# Redesigning a nanobody against a PilZ domain-containing protein

The target was a PilZ domain-containing protein from unclassified Acidobacteriota: MVPGKTTSRPATSPSRRLTSRVPTPGDVWVYWRCHGREDVSRVRDMSMGGLFIETSEPKDEGVRARLDFLVQEGQIRADAEVRHASSGIGLGLKFTALSEQDRPKLAALLTRLRAARNSH

The starting nanobody, numbered sequentially rather than by an antibody scheme: QVQLVESGGGLVQAGGSLRLSCAASGRTDGIALVGWFRQAPGKERESVAAITMRGGNTHYADSVKGRFTISRDNSKNTVYLQMNSLKPEDTAVYYCAALALDFALGRLYIGYWGQGTQVTVSS

Computed backbone of the complex, before any changes:
């Protein structure tokens, strides 16, 4: 049972815990590179399958990017593809490559973020 | 290979200011991003501020916006965190971290961490 049960989803399957989005307010930033451009963005939410990053940089759907996260679980590298652009707000990205070495780190990060949200 | 050394921590009264430095040495020409993180006792490490080396773009955690400023001095390979209007909840060990291109590993970025500097804000 999630402590904030008045507004949260208290019943989730184990597989949905890793595939559902978790908010990352201020905890996770990603260094991303796309078409010779580079920047760092805050991650608004993420899952094992993708993330939403905050940026005003316009990018078309299908554009590919390379991502590096530096978090306490270690460095996580991924390739991603733009799936959704919200003008002036950010980009929804789908992971297209993530090494077997980094998948456990991403899973651990998501577990920590979900636990921290429940404690706050 | 990059080494990062933080300095400038200490004890300060609430409302006061401190300036942290993150001095980089080694293969510093590949550094693309420097960030400041902090960890209070019993809490998880959290992002504070970041700056890109190209473009000088800066980003801040909501809890420090308007009070903290990240900046760089490329001639000294040093990134600064100016902390103003300090509050007791800013008490933490502050770490700098960098992402740097490792040319020996192709074009992969490697993360490096400093050892941390203590900041204590008394009420």
């Amino acid at each position: 049972m999630v402590p904030g049960k008045t507004t949260s989803r208290p019943a989730t399957s184990p597989s949905r815990r890793l595939t559902s989005r978790v908010p990352t307010p201020g905890d996770v930033w990603v260094y991303w590179r796309c078409h010779g451009r580079e920047d760092v963005s805050r991650v608004r939410d993420m899952s094992m399958g993708g993330l939403f990053i905050e940026t005003s940089e316009p990018k078309d759907e299908g554009v590919r990017a390379r991502l590096d996260f530096l978090v306490q679980e270690g460095q996580i590298r991924a390739d991603a593809e733009v799936r959704h652009a919200s003008s002036g707000i950010g980009l929804g990205l789908k992971f297209t490559a993530l090494s077997e070495q980094d998948r456990p780190k991403l899973a651990a990060l998501l577990t920590r973020l979900r636990a921290a949200r429940n404690s706050h | 290979q990059v080494q990062l050394v933080e300095s400038g921590g200490g004890l300060v009264q609430a409302g006061g200011s401190l300036r942290l430095s993150c001095a980089a040495s080694g293969r510093t020409d590949g550094i693309a991003l420097v960030g400041w993180f902090r960890q209070a006792p019993g809490k998880e490490r959290e992002s504070v501020a970041a700056i890109t080396m190209r473009g000088g773009n800066t980003h801040y955690a909501d809890s420090v916006k308007g009070r903290f400023t990240i900046s760089r001095d490329n001639s000294k390979n040093t990134v600064y965190l100016q902390m103003n209007s300090l509050k007791p909840e800013d008490t933490a060990v502050y770490y700098c971290a960098a992402l740097a291109l490792d040319f020996a590993l192709g074009r992969l970025y490697i993360g490096y961490w400093g050892q941390g500097t203590q900041v204590t804000v008394s009420s």

All structures and changes in binding were predicted by computation, and none was checked by measurement.

## Design 1

The binder's CDR2 loop took two mutations, Thr52 to Ala and Asn57 to Gly. Thr52 had rested against target Asp39 and Val40, while Asn57 hydrogen-bonded to Asp39.

The design ranked worse than the start and was dropped. Ala52 kept only the Val40 contact, and Gly57 found no lasting partner. Removing both small polar side chains probably left the target's aspartate poorly matched.

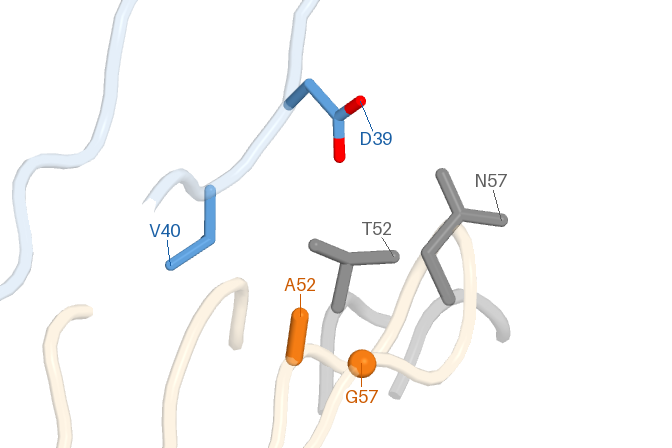
Thr52 to Ala and Asn57 to Gly near target Asp39 and Val40, with old side chains gray, new ones orange and target residues blue. Here and below, any dashes link polar atoms that lie close in one sampled model; only those that persist from model to model count as bonds in the text.

## Design 2

In CDR3, the mutations were Leu99 to Phe and Ile110 to Leu. Leu99 had lain against target Tyr31 and Gln75, and Ile110 had grazed Gln75 and Arg77.

The modelled interaction became far weaker. Phe99 met target Leu70 instead, and Leu110 made a backbone hydrogen bond to Gln75, but binder Ala32, Thr52 and Asn57 lost contacts. The larger ring may have unsettled the neighboring loops.

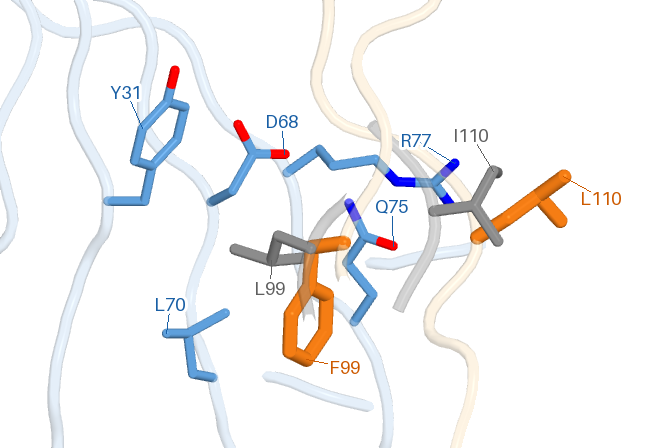
Leu99 to Phe and Ile110 to Leu, with target Tyr31, Leu70, Gln75 and Arg77.

## Design 3

Leu33 to Ala shortened a CDR1 residue that touched target Val40. With it came Ile110 to Thr, at the light contact with Gln75 and Arg77.

The pair was predicted to diminish binding. Ala33 hardly reached target Tyr31 and Val40, Thr110 skimmed Gln75, and binder Trp113 parted from target Leu70. Alanine was plausibly too small to fill this hydrophobic space.

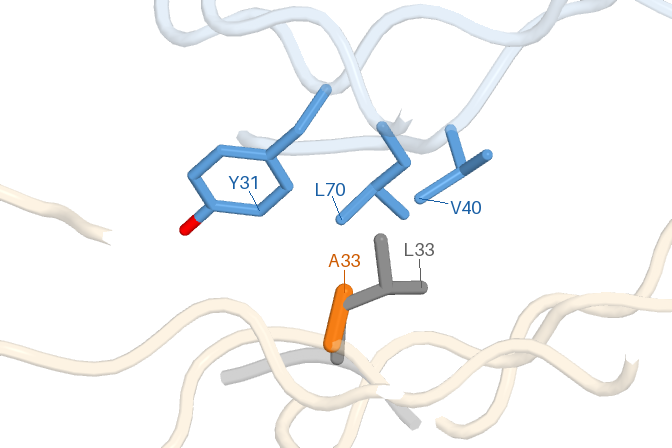
Leu33 to Ala among target Tyr31, Val40 and Leu70.

## Design 4

Leu99 to Glu put a charge where the binder had met target Tyr31 and Gln75. Leu108 to Val changed a residue loosely touching target Arg66 and Arg77.

This design ranked far worse. Glu99 sat against target Leu70 and Asp68, while Val108 stayed peripheral. Repulsion between the two carboxylates was a likely cause.

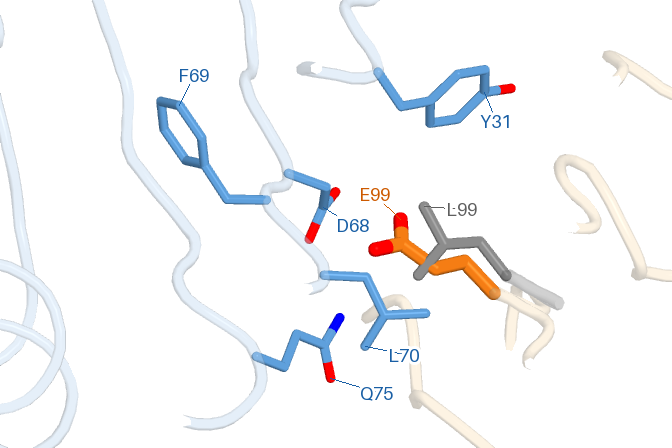
Leu99 to Glu beside target Tyr31, Asp68, Leu70 and Gln75.

## Design 5

Next came Leu33 to Phe, Tyr109 to Ser and Ile110 to Tyr. Tyr109 had leaned on target Tyr31 and Arg33, its backbone hydrogen-bonded to Gln75 and Arg77. Leu33 had touched target Val40, and Ile110 had made only glancing contacts.

Predicted binding diminished sharply. Both new rings reached target Leu70, but Ser109 retained just a faint touch on Gln75. The added aromatic surface apparently could not replace the lost contacts, and may itself have caused crowding.

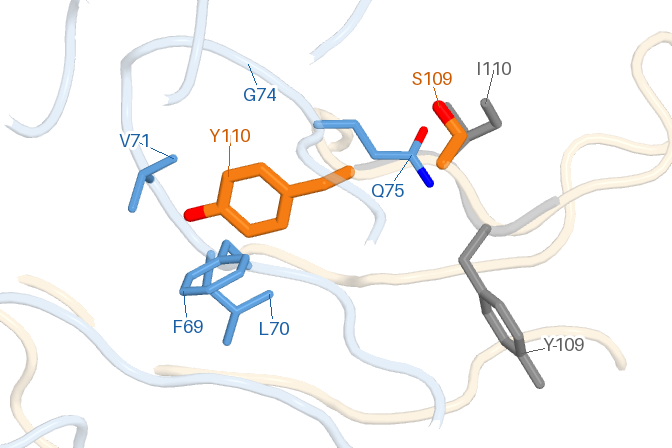
Tyr109 to Ser and Ile110 to Tyr near target Leu70 and Gln75, with the old binder overlaid on the new pose.

## Design 6

This design combined Leu33 to Val, Tyr109 to Leu and Gly111 to His. The old side chains had met target Val40, Tyr31 and Arg33, and the Gly111 backbone had hydrogen-bonded to Gln75.

It ranked about the same, so the start remained the best design so far. Val33 contacted target Tyr31, Val40 and Leu70, Leu109 still covered Tyr31 and Arg33, and His111 bonded to the Phe69 backbone. Gains perhaps balanced losses, which included the backbone bonds of binder position 109.

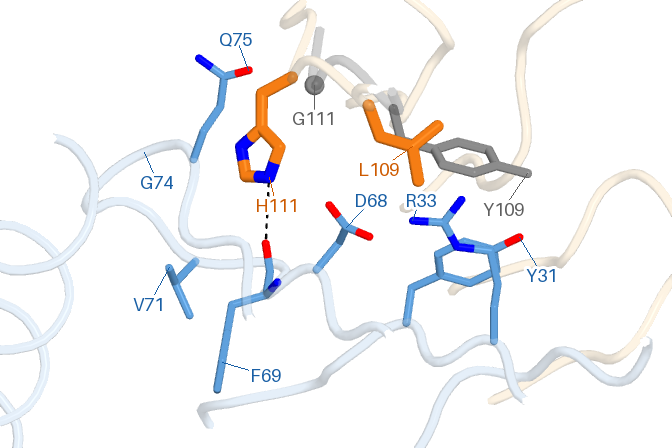
Tyr109 to Leu and Gly111 to His, with target Tyr31, Arg33, Phe69 and Gln75.

## Design 7

His59 to Val, Tyr109 to Arg and Gly111 to Tyr were tried together. His59 had touched target Trp29 and Val40 and hydrogen-bonded to the Val40 backbone. Tyr109 had covered target Tyr31 and Arg33, and both it and Gly111 had backbone bonds to Gln75.

The modelled interaction got stronger, and all three mutations were carried forward. Val59 nestled against target Trp29, Val40 and Arg42, possibly a good fit for a compact hydrophobic group. Arg109, however, lay near the like charge of target Arg77, and Tyr111 only brushed Gln75, so the contacts did not fully explain the gain.

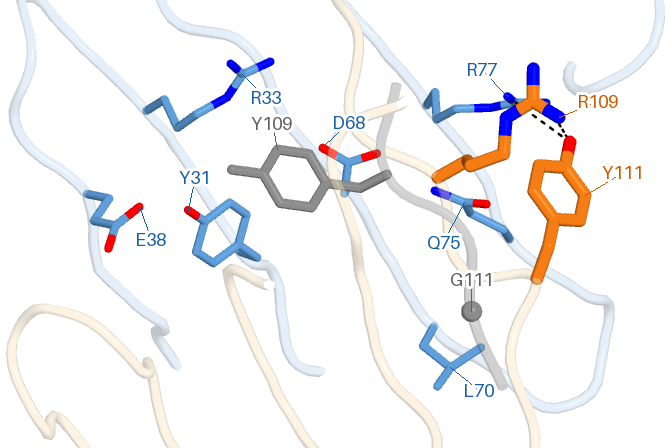
Tyr109 to Arg and Gly111 to Tyr near target Tyr31, Arg33, Gln75 and Arg77.

## Design 8

The mutations were Thr58 to Ile, Arg107 to Asn and Leu108 to Ile. In the best design so far, Thr58 grazed target Val40, Arg107 sat near target Arg66, and Leu108 rested on Tyr31.

Predicted binding was essentially unchanged, and none was kept. Asn107 had no stable contact, and both isoleucines touched the target only lightly. Relief from charge repulsion may have offset the lost Tyr31 contact, or these positions simply mattered little.

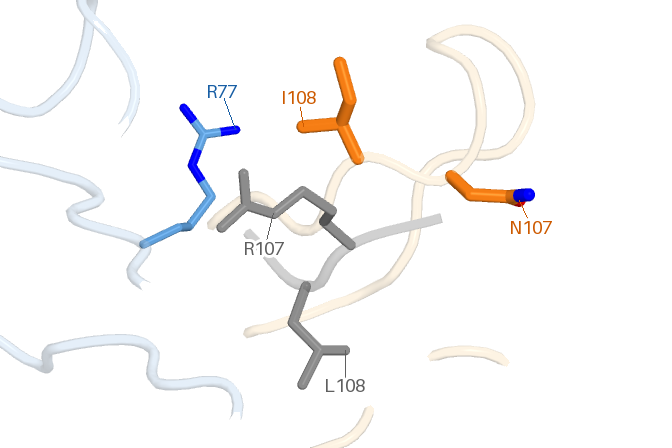
Arg107 to Asn and Leu108 to Ile near target Arg77, with the old binder superimposed on the new pose.

## Design 9

Val59 to Ser altered the residue facing target Trp29, Val40 and Arg42. It came with Leu108 to Ile, at a Tyr31 contact, and Ile110 to Val, where the backbone now bonded to Gln75.

The result ranked worse. All three new residues made only marginal contacts. Serine was probably too small and polar for the Trp29 patch, though the CDR3 losses could also have contributed.

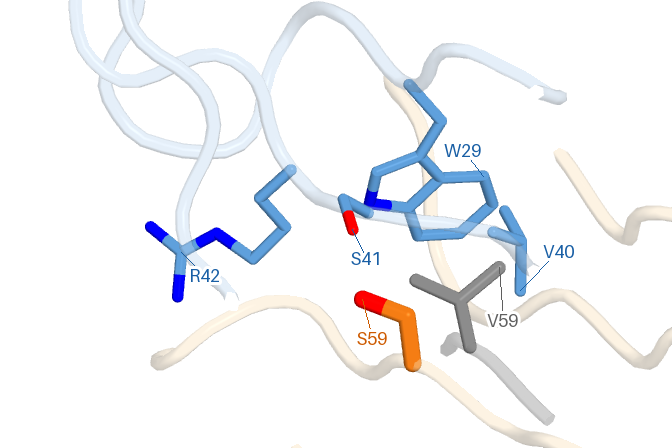
Val59 to Ser facing target Trp29, Val40, Ser41 and Arg42.

## Design 10

This design carried Asn57 to Val, Leu99 to Gly and Leu108 to Asn. Asn57 had hydrogen-bonded to target Asp39. Both leucines had touched Tyr31, with Leu99 also reaching Asp68.

The modelled interaction weakened greatly, and the binder shifted on the target. Val57 met target Val40, Gly99 scarcely reached Gln75, and Asn108 bonded to Gln101. Binder Leu101 moved onto Tyr31 and Asp68, but seemingly could not make up for the missing anchors.

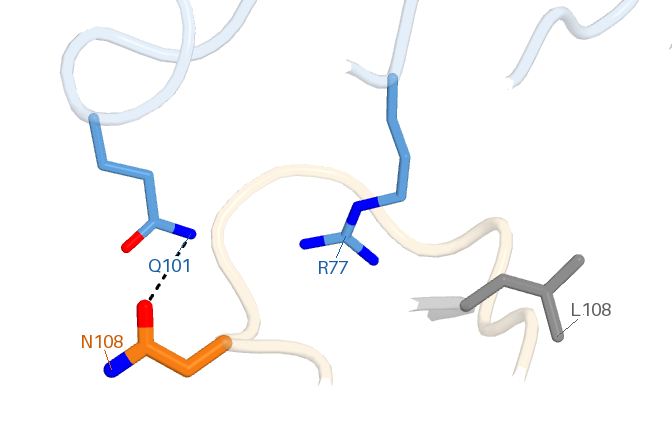
Leu108 to Asn with target Arg77 and Gln101, the old binder overlaid on the new pose.

## Design 11

Ala32 to Gly removed a methyl group resting on target Tyr31. Ile110 to Thr changed a residue whose backbone bonded to target Gln75.

Together they were predicted to boost binding, and both were kept. Gly32 lightly touched target Tyr31 and Glu38, as Thr110 did Gln75 and Arg77. These sparser contacts did not explain the improvement, although glycine might have given CDR1 room to settle.

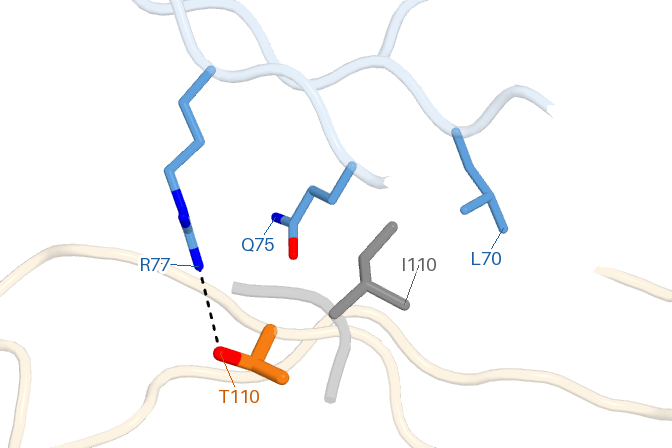
Ile110 to Thr beside target Leu70, Gln75 and Arg77.

## Design 12

Met53 to Trp, Leu108 to Val and Tyr111 to Ala followed. Met53 had no regular partner, Leu108 by now only skimmed target Arg77, and Tyr111 lay against Leu70 and Gln75.

This combination ranked better and became the best design so far. Ala111 kept both contacts and added a backbone hydrogen bond to Gln75, while binder Leu99 traded target Asp68 for Leu70 and Gln75. Trp53 and Val108 gained no contacts. The smaller residue at 111 may have seated CDR3 better, but it was not tested alone.

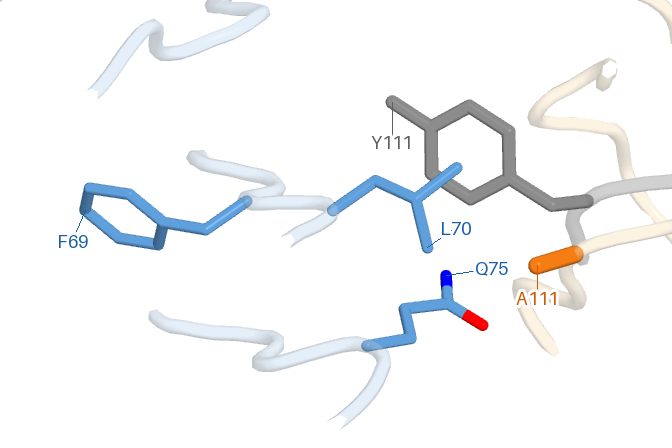
Tyr111 to Ala with target Phe69, Leu70 and Gln75.

## Design 13

CDR2 received Thr52 to Arg, Trp53 to Arg and Val59 to Gln. Thr52 had contacted target Tyr31, Asp39 and Val40, Val59 had covered Trp29, Val40 and Arg42, and Trp53 had no steady partner.

These mutations were predicted to diminish binding greatly. Arg52 and Gln59 formed new hydrogen bonds, while Arg53 stayed unengaged. Yet Arg52 left Tyr31 and Val40, and binder Arg109 lost its bonds to the backbone of target Leu67 and Ala78. Longer side chains may have disturbed the fit across the interface.

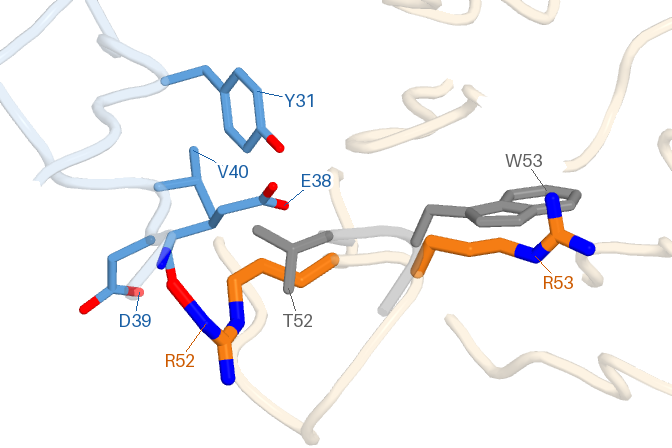
Thr52 to Arg and Trp53 to Arg near target Tyr31, Glu38, Asp39 and Val40.

## Design 14

Here the mutations were Gly32 to Leu, Arg54 to Asn and Arg109 to Tyr. Gly32 had grazed target Tyr31 and Glu38. Arg54 had formed a salt bridge with target Glu38, and Arg109 by now had one with Asp68.

The design ranked far worse. Leu32 pressed on target Tyr31, Asn54 hardly reached Glu38, and Tyr109 hydrogen-bonded to Arg33. Losing both salt bridges was a plausible cause, as was the extra bulk at position 32.

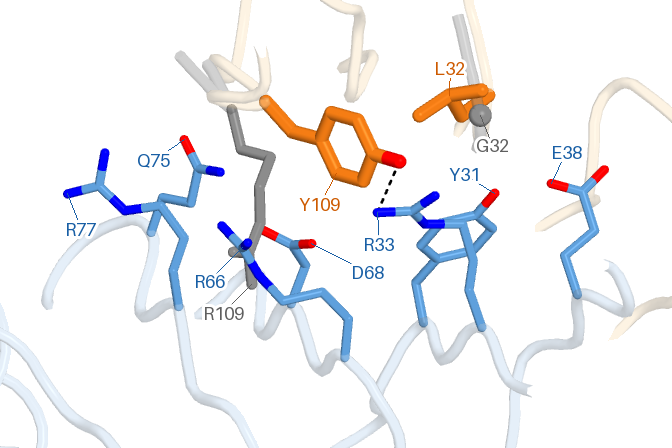
Arg109 to Tyr and Gly32 to Leu, with target Tyr31, Arg33, Glu38 and Asp68.

## Design 15

Leu33 to Phe, Leu99 to Asn and Arg109 to Leu came next. Between them, the old leucines had covered target Tyr31, Val40, Leu70 and Gln75, while Arg109 paired with Asp68.

A much weaker modelled interaction resulted. Phe33 exchanged Val40 for Leu70, Asn99 hydrogen-bonded to Asp68, and Leu109 kept backbone bonds to target Gln75 and Arg77 without the salt bridge. A polar bond at 99 was probably a poor substitute for leucine's fit, though any of the three could have hurt.

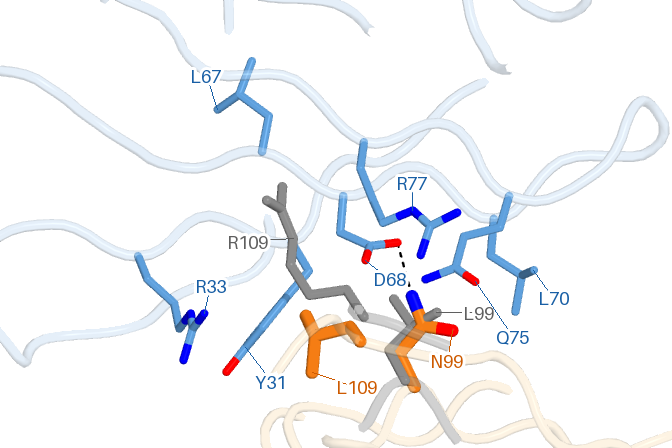
Arg109 to Leu and Leu99 to Asn among target Tyr31, Asp68, Leu70 and Gln75.

## Design 16

Val59 to His, Val108 to Leu and Arg109 to Tyr restored three starting residues. Val59 had faced target Trp29, Val40 and Arg42, and Val108 had brushed Arg77. Arg109 had bridged to target Asp68 while lying near the positive Arg33 and Arg66.

The ranking hardly moved, and the reversions were not kept. His59 covered the same patch, Leu108 rested on Arg77, and Tyr109 lay on target Tyr31 and Arg33 with its backbone bonds intact. Tyrosine's broad contact may have been worth about as much as a salt bridge surrounded by like charges.

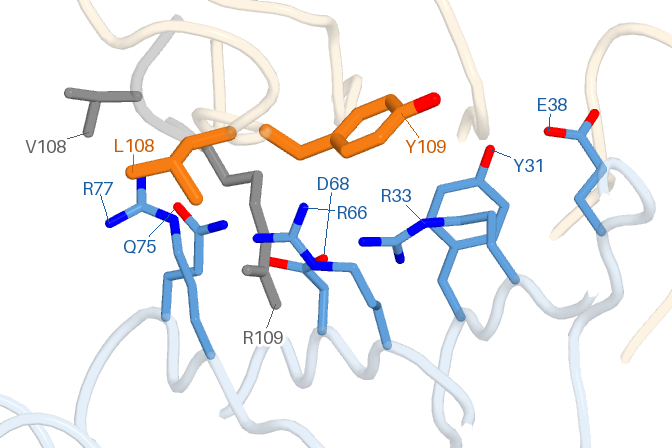
Arg109 to Tyr and Val108 to Leu near target Tyr31, Arg33, Asp68 and Arg77.

## Design 17

Gly32 to Trp and Ala97 to Val enlarged two small residues. Gly32 had just reached target Tyr31 and Glu38, and Ala97 had grazed Leu70.

Predicted binding diminished, and neither was kept. Trp32 lay against target Arg33 and Glu38, and Val97 against Leu70. However, binder Thr52 and Leu99 both lost Tyr31, and Thr52 also lost Val40, suggesting that the added bulk displaced more useful contacts.

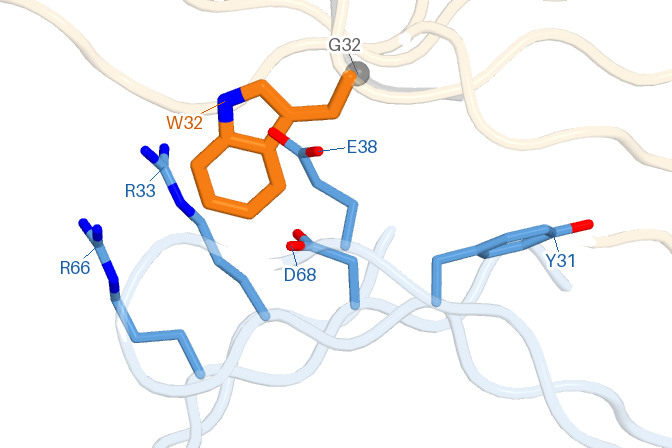
Gly32 to Trp beside target Tyr31, Arg33 and Glu38.

## The final nanobody

Design 12 was the best overall and ranked far better than the start: QVQLVESGGGLVQAGGSLRLSCAASGRTDGIGLVGWFRQAPGKERESVAAITWRGGNTVYADSVKGRFTISRDNSKNTVYLQMNSLKPEDTAVYYCAALALDFALGRVRTAYWGQGTQVTVSS

Its net mutations were Ala32 to Gly, Met53 to Trp, His59 to Val, Leu108 to Val, Tyr109 to Arg, Ile110 to Thr and Gly111 to Ala. Its interface was predicted with confidence.

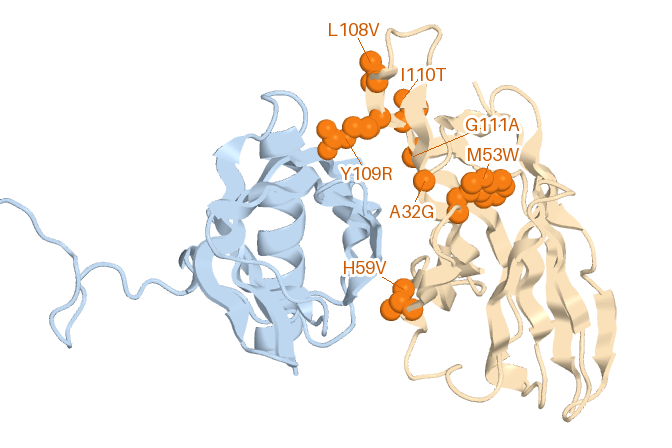
The final complex, with the target pale blue, the binder pale orange and side chains that differ from the start as orange spheres.

## What this target wants from a binder

Mutations always came in groups, so preferences at single positions remain inferences. The predictions favored medium-sized aliphatic side chains at the center: binder Leu99 against target Tyr31, Leu70 and Gln75, and Leu33, or perhaps valine, against Tyr31 and Val40. Every design that replaced Leu99 ranked far worse. The binder's framework extended this surface, with Phe37 and Trp113 on target Leu70.

In CDR2, the predictions favored small polar Thr52 and Asn57 beside target Asp39, and valine or histidine at 59 over Trp29. Salt bridges joined binder Arg54 to target Glu38, and nearby framework Asp62 to target Arg42.

In CDR3, the favored arrangement had the backbone at 109 and 111 hydrogen-bonding to the target strand that carries Gln75 and Arg77. Alanine suited 111, and 109 accepted either arginine reaching target Asp68 or tyrosine covering Tyr31.

The predictions argued against bulk at binder positions 32 and 52, alanine or phenylalanine at 33, serine at 59 or 109, and a negative charge at 99 beside target Asp68. New contacts tended not to help when they came at the cost of the fit around target Tyr31 and Val40.